Editing a minibinder against a GSKIP domain-containing protein

The target is a GSKIP domain-containing protein from Tricholomatineae.

Target sequence: MCSSDSPTHFFADELRRALAEQSFGLQTFHITTTENLHAKASATLLEGDEITISLTIRGYSVESNKPTVLSNLDDTVFESVENLLQSVSPKYEMKRHERWVRKLEGLLSVE

Starting binder sequence: NKEVLKKILKIAKFFDENTKLFEKAAKQIEKNEKKAKKGSKKLRKKVEKEAIEFFALMRDFISSIKEKLEKILKNQ

Folding the sequences together gives this model.
Amino acid sequence: MCSSDSPTHFFADELRRALAEQSFGLQTFHITTTENLHAKASATLLEGDEITISLTIRGYSVESNKPTVLSNLDDTVFESVENLLQSVSPKYEMKRHERWVRKLEGLLSVE
Amino acid sequence: NKEVLKKILKIAKFFDENTKLFEKAAKQIEKNEKKAKKGSKKLRKKVEKEAIEFFALMRDFISSIKEKLEKILKNQ
């Protein structure tokens, strides 16, 4: 039984998985581009803005349809989708923080 | 530059506030580990998962702070 040489959807699968893990801090997202070495997704931020997130071997990056929000991010590559979203979405940053607190408080529960 | 320093101090305050919560969680995990020494295999596995989750949360927090600082330096 052999499961080698699967279709090269790695970047799209990884991008989908990563964004799904961030649904606490997004309105919606969907994958828009699936290529061997490149994937893109459209994500709607909690602020209501829509951004395009790109994933390659270099990491995560932003393509924006709102220049004022992302003017300094055109060449920025992020190590994680979490840091990308934190950079462009104050509401995501707030939700990320609330998530830490909730999880840490869960650890403080004595049983 | 005063604006840069103001932003850094705000991040330091945020860091300080959150590390207090991490400290409390670390102390609780230590207590749970001591209890697990006397407990079942199920309890020991639970405490192991709590420790792993704690370090994952800490990494996520540190990554967030790093990004805040990098953003300040890039904009200045």
């Amino acid at each position: 039984m052999c499961s080698s040489d699967s279709p090269t959807h790695f970047f799209a699968d990884e991008l989908r998985r990563a964004l799904a893990e961030q649904s606490f801090g997004l309105q919606t997202f969907h994958i828009t581009t699936t290529e061997n070495l490149h994937a893109k997704a459209s994500a709607t931020l909690l602020e209501g803005d829509e951004i395009t997130i790109s994933l390659t071997i270099r990491g995560y990056s932003v393509e924006s349809n709102k220049p004022t929000v992302l003017s300094n991010l055109d060449d920025t590559v992020f190590e994680s989708v979490e840091n990308l979203l934190q950079s462009v979405s104050p509401k995501y940053e707030m939700k990320r923080h609330e998530r830490w607190v909730r999880k840490l408080e869960g650890l403080l529960s004595v049983e | 530059n005063k604006e840069v320093l103001k932003k850094i101090l705000k991040i330091a305050k945020f860091f300080d506030e959150n590390t207090k919560l991490f400290e409390k969680a670390a102390k609780q995990i230590e207590k749970n580990e001591k209890k697990a020494k006397k407990g079942s295999k199920k309890l020991r596995k639970k405490v192991e998962k709590e420790a792993i989750e704690f370090f994952a949360l800490m990494r996520d927090f540190i990554s967030s702070i790093k990004e805040k600082l990098e953003k300040i330096l890039k904009n200045q």

Every structure and every effect on binding described here comes from computation, not experiment.

The first mutant is N18V+L21Q, in the binder's first helix. N18 hydrogen-bonds to the target's H97, and L21 packs against the target's V101 and L104. In terms of predicted binding, this is a large step backward from the starting design, which stays the best design so far. No reliable complex emerges. Removing a hydrogen bond and putting a polar group against hydrophobic residues could both contribute.

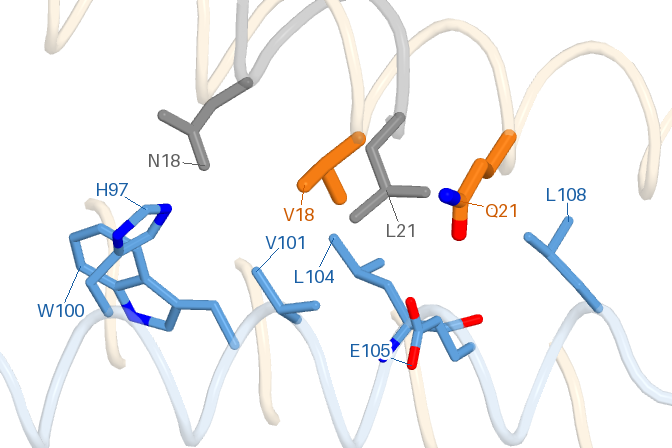
N18V and L21Q are laid onto the earlier pose near target H97, V101 and L104, with old side chains gray, new ones orange and target residues blue. Each close-up shows one of several predicted models, with close polar atoms joined by dashes; only those that persist from model to model count as bonds in the text.

N18H+L21W+F54W changes the same positions plus F54, which grazes target L104 and L107 from the second helix. This mutant is predicted to bind far more loosely. W21 reaches target V101, E105 and L108, and W54 meets L107, but H18 only brushes the target and binder E53 loses its salt bridge to target K103. The bulky rings may disturb the fit.

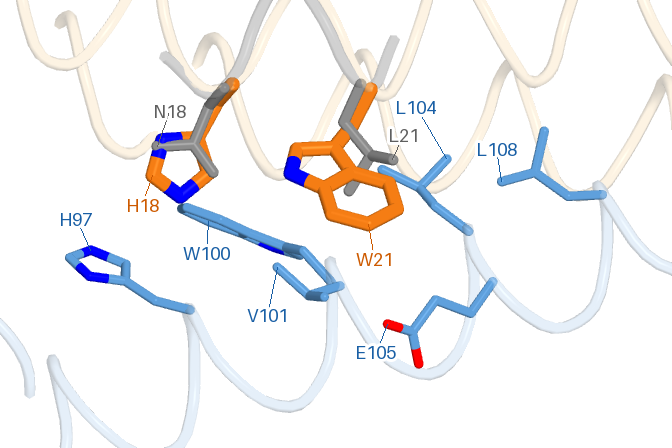
N18H and L21W are shown with target H97, W100, V101, E105 and L108.

Next is F61M+S64E+E67Q+K74N, along the second helix. F61 and S64 rest on target W100, and S64 also hydrogen-bonds to target Q86. E67 lies against the target's F78 and N83, and K74 bonds to its T76. Predicted affinity worsens sharply, and the binder's placement is uncertain. A long, charged glutamate may not fit where serine sits.

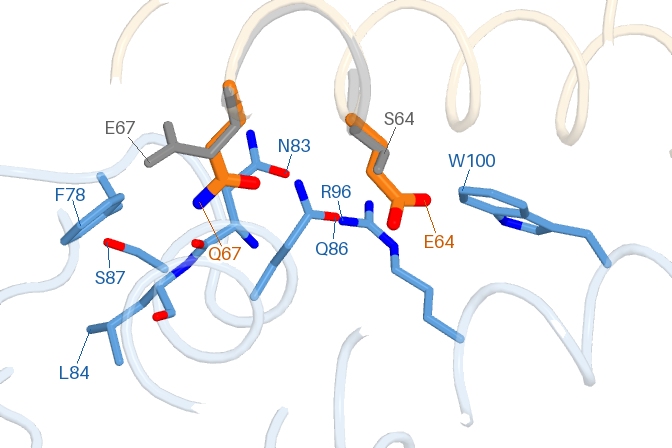
S64E and E67Q are laid onto the earlier pose near target F78, N83, Q86 and W100.

In L43E+D60E+E67F, L43 has no lasting target contact, and E67 touches target F78 and N83. D60, though near the like-charged target E82, forms a salt bridge with target R96 and hydrogen bonds with R96 and W100. With these edits, the binder's hold is expected to loosen greatly, and no dependable pose is found. Lengthening D60 could upset its bonds, but its effect is not isolated.

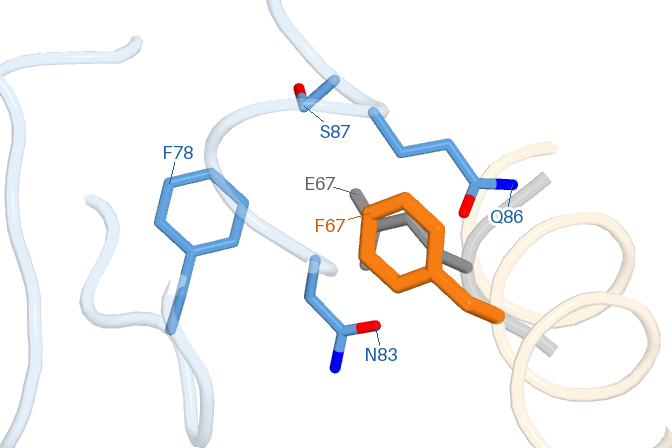
E67F is shown with target F78, N83, Q86 and S87.

N18H+F22L+Q28M+E53Y replaces residues that contact the target's H97, L104, L108 and K103, respectively. The mutant gives a large predicted loss of affinity. Without a trustworthy structure the cause is unclear, though it gives up both an aromatic contact and a salt bridge.

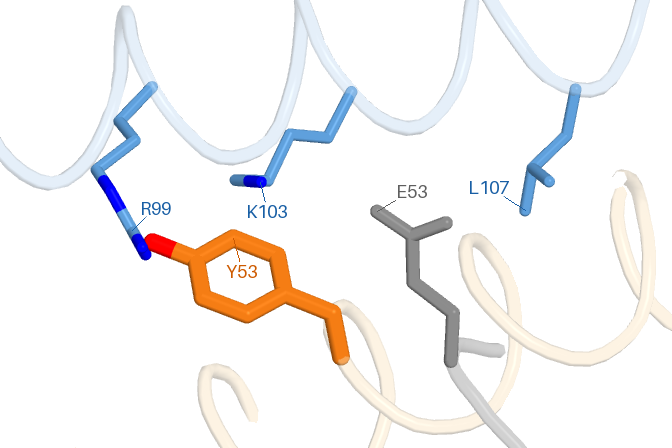
E53Y is laid onto the earlier pose near target R99, K103 and L107.

S63G+E67D alters neighbors of target N83, which S63 hydrogen-bonds to and E67 leans on. For predicted binding, this is a major setback, again without a credible pose. Glycine removes the bonding hydroxyl and tends to destabilize helices, which may be part of the reason.

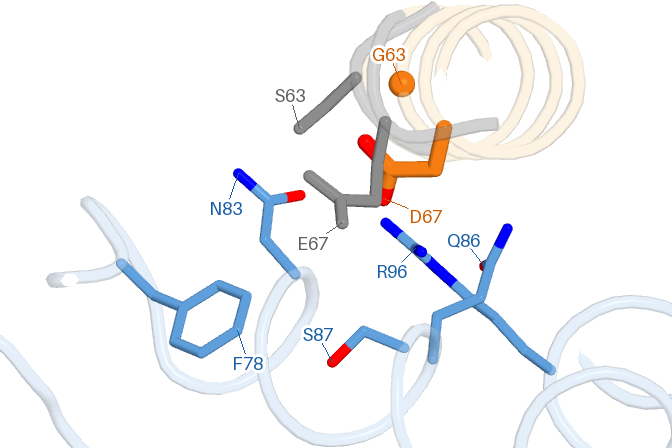
S63G and E67D are shown with target F78, N83 and Q86.

N18S+K24W+E67Q changes the residues facing target H97 (N18), L108 (K24), and F78 and N83 (E67). The model suggests looser binding. W24 keeps L108, and Q67 hydrogen-bonds to N83 and Q86 but leaves F78. S18 seems too short to reach the target, and binder K71 loses its bond to the backbone of target S87.

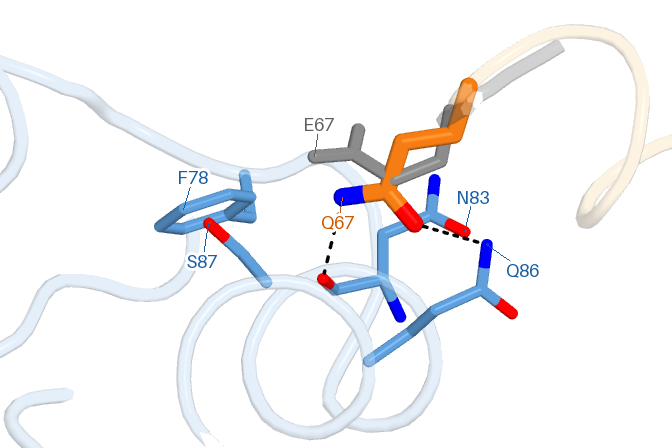
E67Q is shown with target F78, N83, Q86 and S87.

In K24P+L57I+E67D, the outgoing residues touch target L108 (K24), K103 and L104 (L57), and F78 and N83 (E67). Predicted affinity declines. I57 adds target W100 and D67 bonds to S87, but the F78 contact goes, as do the polar links from binder E53 and K71. P24 still touches L108, although proline probably strains the helix.

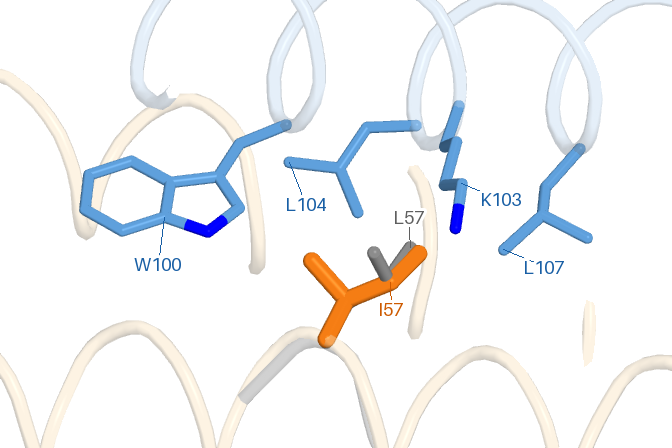
L57I is shown with target W100, K103 and L104.

E17F+N18F+L57V replaces E17, which has no stable target contact, along with N18 at target H97 and L57 at target K103 and L104. With these edits the hold is predicted to tighten, and this becomes the best design so far. F18 packs against the target's W100 and V101, V57 adds W100, and F17 skims V101. Covering this hydrophobic surface seems to outweigh losing the polar links from binder N18, E53 and K71.

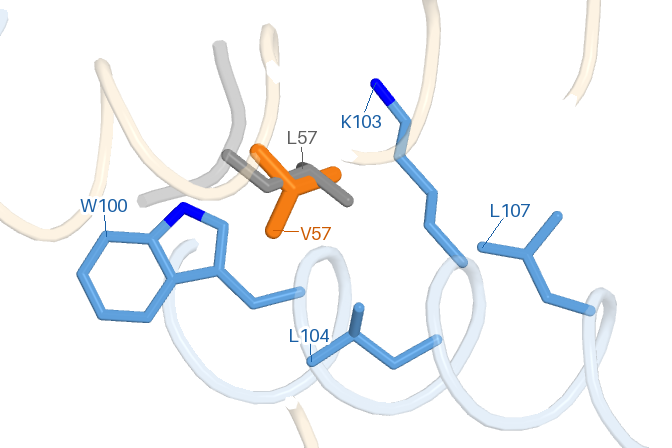
L57V is shown with target W100, K103 and L104.

On this new background comes L21F+K46F. L21 sits against target L104, and K46 only glances off target V110. The result is a steep predicted drop in affinity, with no convincing pose. As with tryptophan earlier, a ring at position 21 may be too bulky, though K46F could share the responsibility.

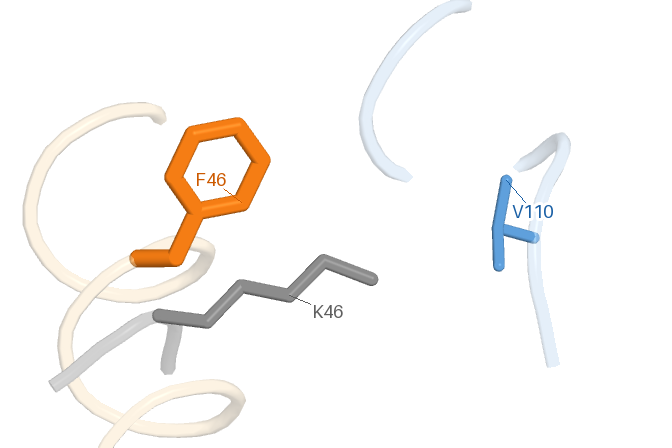
K46F is laid onto the earlier pose near target V110.

A25V+E67F changes A25, which touches target L107, and E67, beside target F78 and N83. In predicted binding this is an improvement, and both edits are carried forward. V25 spans the target's L104, L107 and L108, plausibly filling space that alanine leaves empty. F67 covers the target's F78, N83 and S87. E67F also appears in the L43E+D60E+E67F mutant, so that loss probably reflects its companions or background.

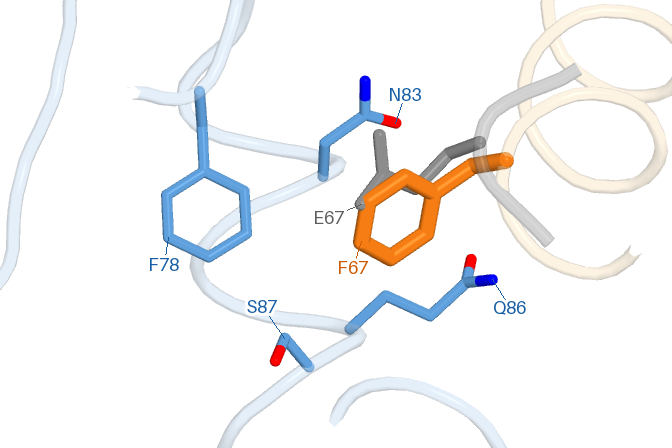
E67F is shown with target F78, N83, Q86 and S87.

In F14L+K71L, F14 lies on target H97 and W100, while K71 now hardly reaches target S87. The mutant's predicted binding is about the same as that of the best design so far, so it is not kept. L14 retains only H97, and L71 remains peripheral. Binder F17 settles against target V101, perhaps compensating.

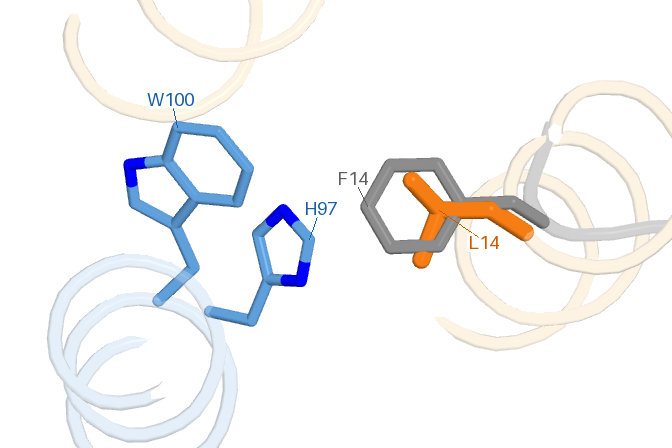
F14L is shown with target H97 and W100.

F14Y+F18L+K35F+E53K alters F14, on target H97 and W100, and F18, on target W100, V101 and L104. K35 has a salt bridge to target E111, and E53 brushes target K103 and L107. Computed affinity worsens. Y14 and F35 lose steady contact, and L18 keeps only W100. K53 meets L107, but that apparently cannot replace the lost packing and salt bridge.

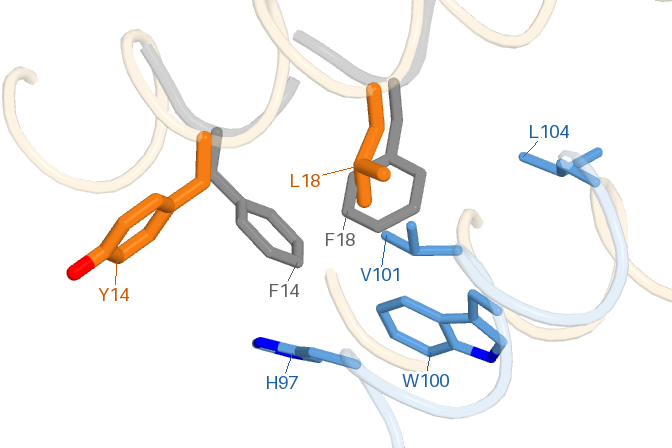
F14Y and F18L are shown with target H97, W100, V101 and L104.

N32H+E50M+K68S+K71Q touches both ends of the interface. N32 grazes target V110, E50 packs on target L107 and V110, K68 pairs with target E93, and K71 grazes target S87. The binder's grip is expected to strengthen, making this the best design so far. H32 packs against V110 and E111 and bonds to the V110 backbone, while binder Q28 gains bonds to the backbone of target L108 and V110. M50 keeps the same neighbors with a better-matched, nonpolar side chain. S68 bonds to target Q86, and Q71 drifts away. Better anchoring of the target's tail may explain the gain, though no edit is isolated.

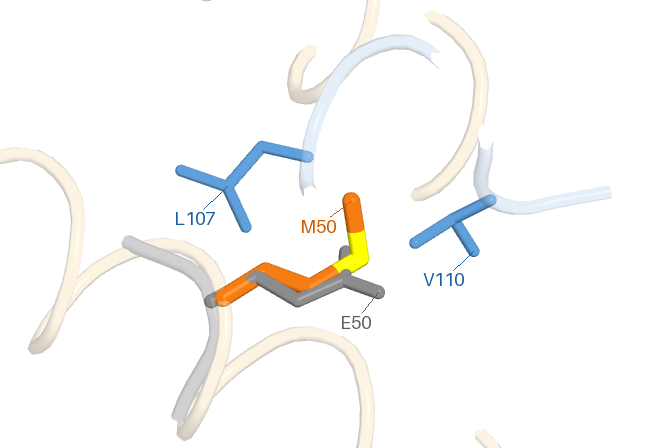
E50M is shown with target L107 and V110.

V25E+S64A+F67L replaces V25 among the target's leucines, S64 at target Q86 and W100, and F67 over target F78, N83, Q86 and S87. Predicted affinity falls a long way. E25 keeps only L108, A64 loses the side-chain bond to Q86, and L67 misses F78 and S87. Binder Q28 also loses its backbone bonds. A charge among leucines is a likely contributor.

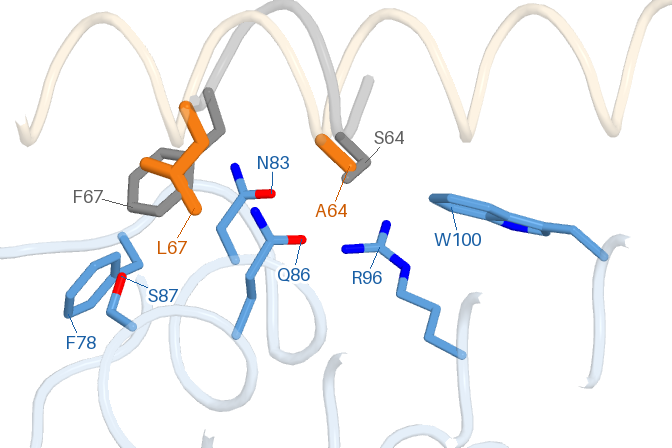
S64A and F67L are shown with target F78, N83, Q86, S87 and W100.

In F17D+F18R+F54L, F17 skims target V101, F18 covers target W100, V101 and L104, and F54 brushes target L104 and L107. This is a step backward in predicted binding. D17 has no lasting contact, R18 keeps only V101, and L54 stays marginal. Charged residues probably cover this hydrophobic patch poorly.

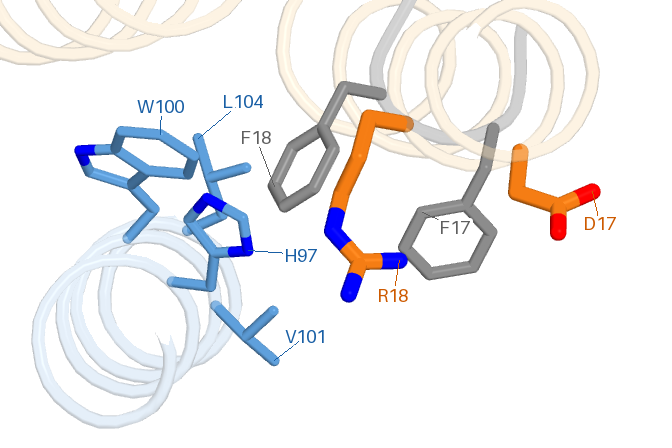
F17D and F18R are shown with target W100, V101 and L104.

Q28R+K46H changes Q28, which bonds to the backbone of target L108 and V110, and K46, which lightly touches V110. The model sees no clear difference from the best design so far, which stays in place. R28 makes the same bonds and H46 remains marginal. Glutamine and arginine are both long hydrogen-bond donors, which may make them interchangeable here.

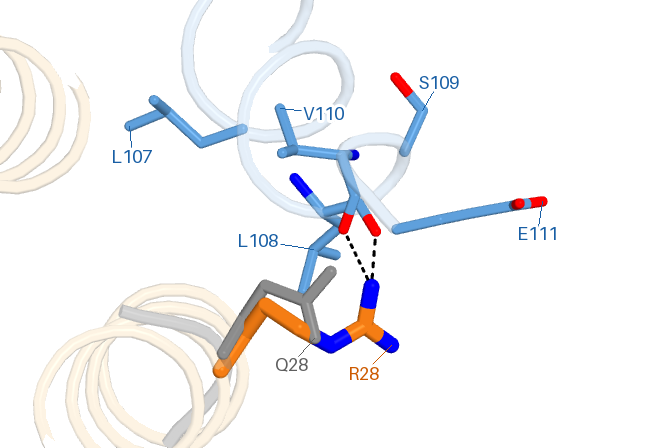
Q28R is shown with target L108 and V110.

F14R+L21K+F22Y+S68F replaces F14 on target H97 and W100, L21 and F22 on target L104, and S68 at target Q86. Predicted affinity worsens greatly. R14 and K21 form salt bridges with target E93 and E105 but abandon their former partners. Y22 keeps L104, F68 makes only faint contact, and binder Q28 loses its backbone bonds. The new salt bridges seem a poor exchange for hydrophobic packing.

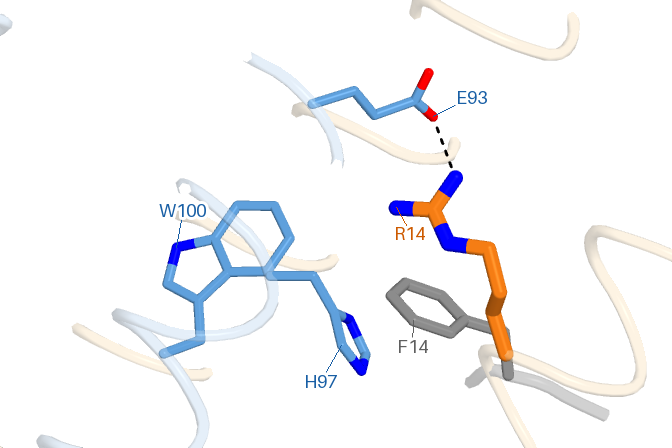
F14R is shown with target E93, H97 and W100.

The best design overall carries E17F+N18F+A25V+N32H+E50M+L57V+E67F+K68S+K71Q. It has a confidently modelled interface and is predicted to bind far better than the start.

Final binder sequence: NKEVLKKILKIAKFFDFFTKLFEKVAKQIEKHEKKAKKGSKKLRKKVEKMAIEFFAVMRDFISSIKFSLEQILKNQ

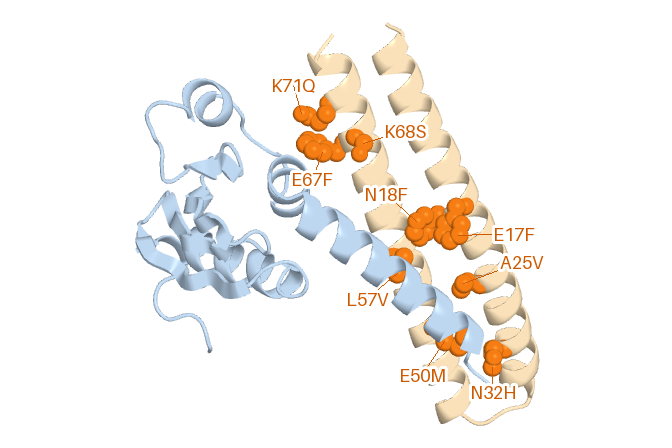
The final complex is shown with the target pale blue, the binder pale orange and the side chains that differ from the start as orange spheres.

The predictions favor a binder that covers the target's helical stripe of W100, V101, L104, L107 and L108 with well-fitted nonpolar side chains. On the binder, that means phenylalanine at 18, leucine at 21, valine at 25 and 57, and methionine at 50, supported by F14, F22 and F61. Leucine appears tolerable at 14.

At one end, the predictions favor hydrogen-bond donors for the backbone of the target's tail: histidine at binder position 32, and glutamine or arginine at 28. At the other, they favor binder F67 over target F78, serines at 64 and 68 for target Q86, and D60 for target R96 and W100.

They disfavor charges at binder positions 18, 21 and 25, large rings at 21, and proline or glycine within the contacting helices. Because the edits always come in groups, each of these preferences remains an inference.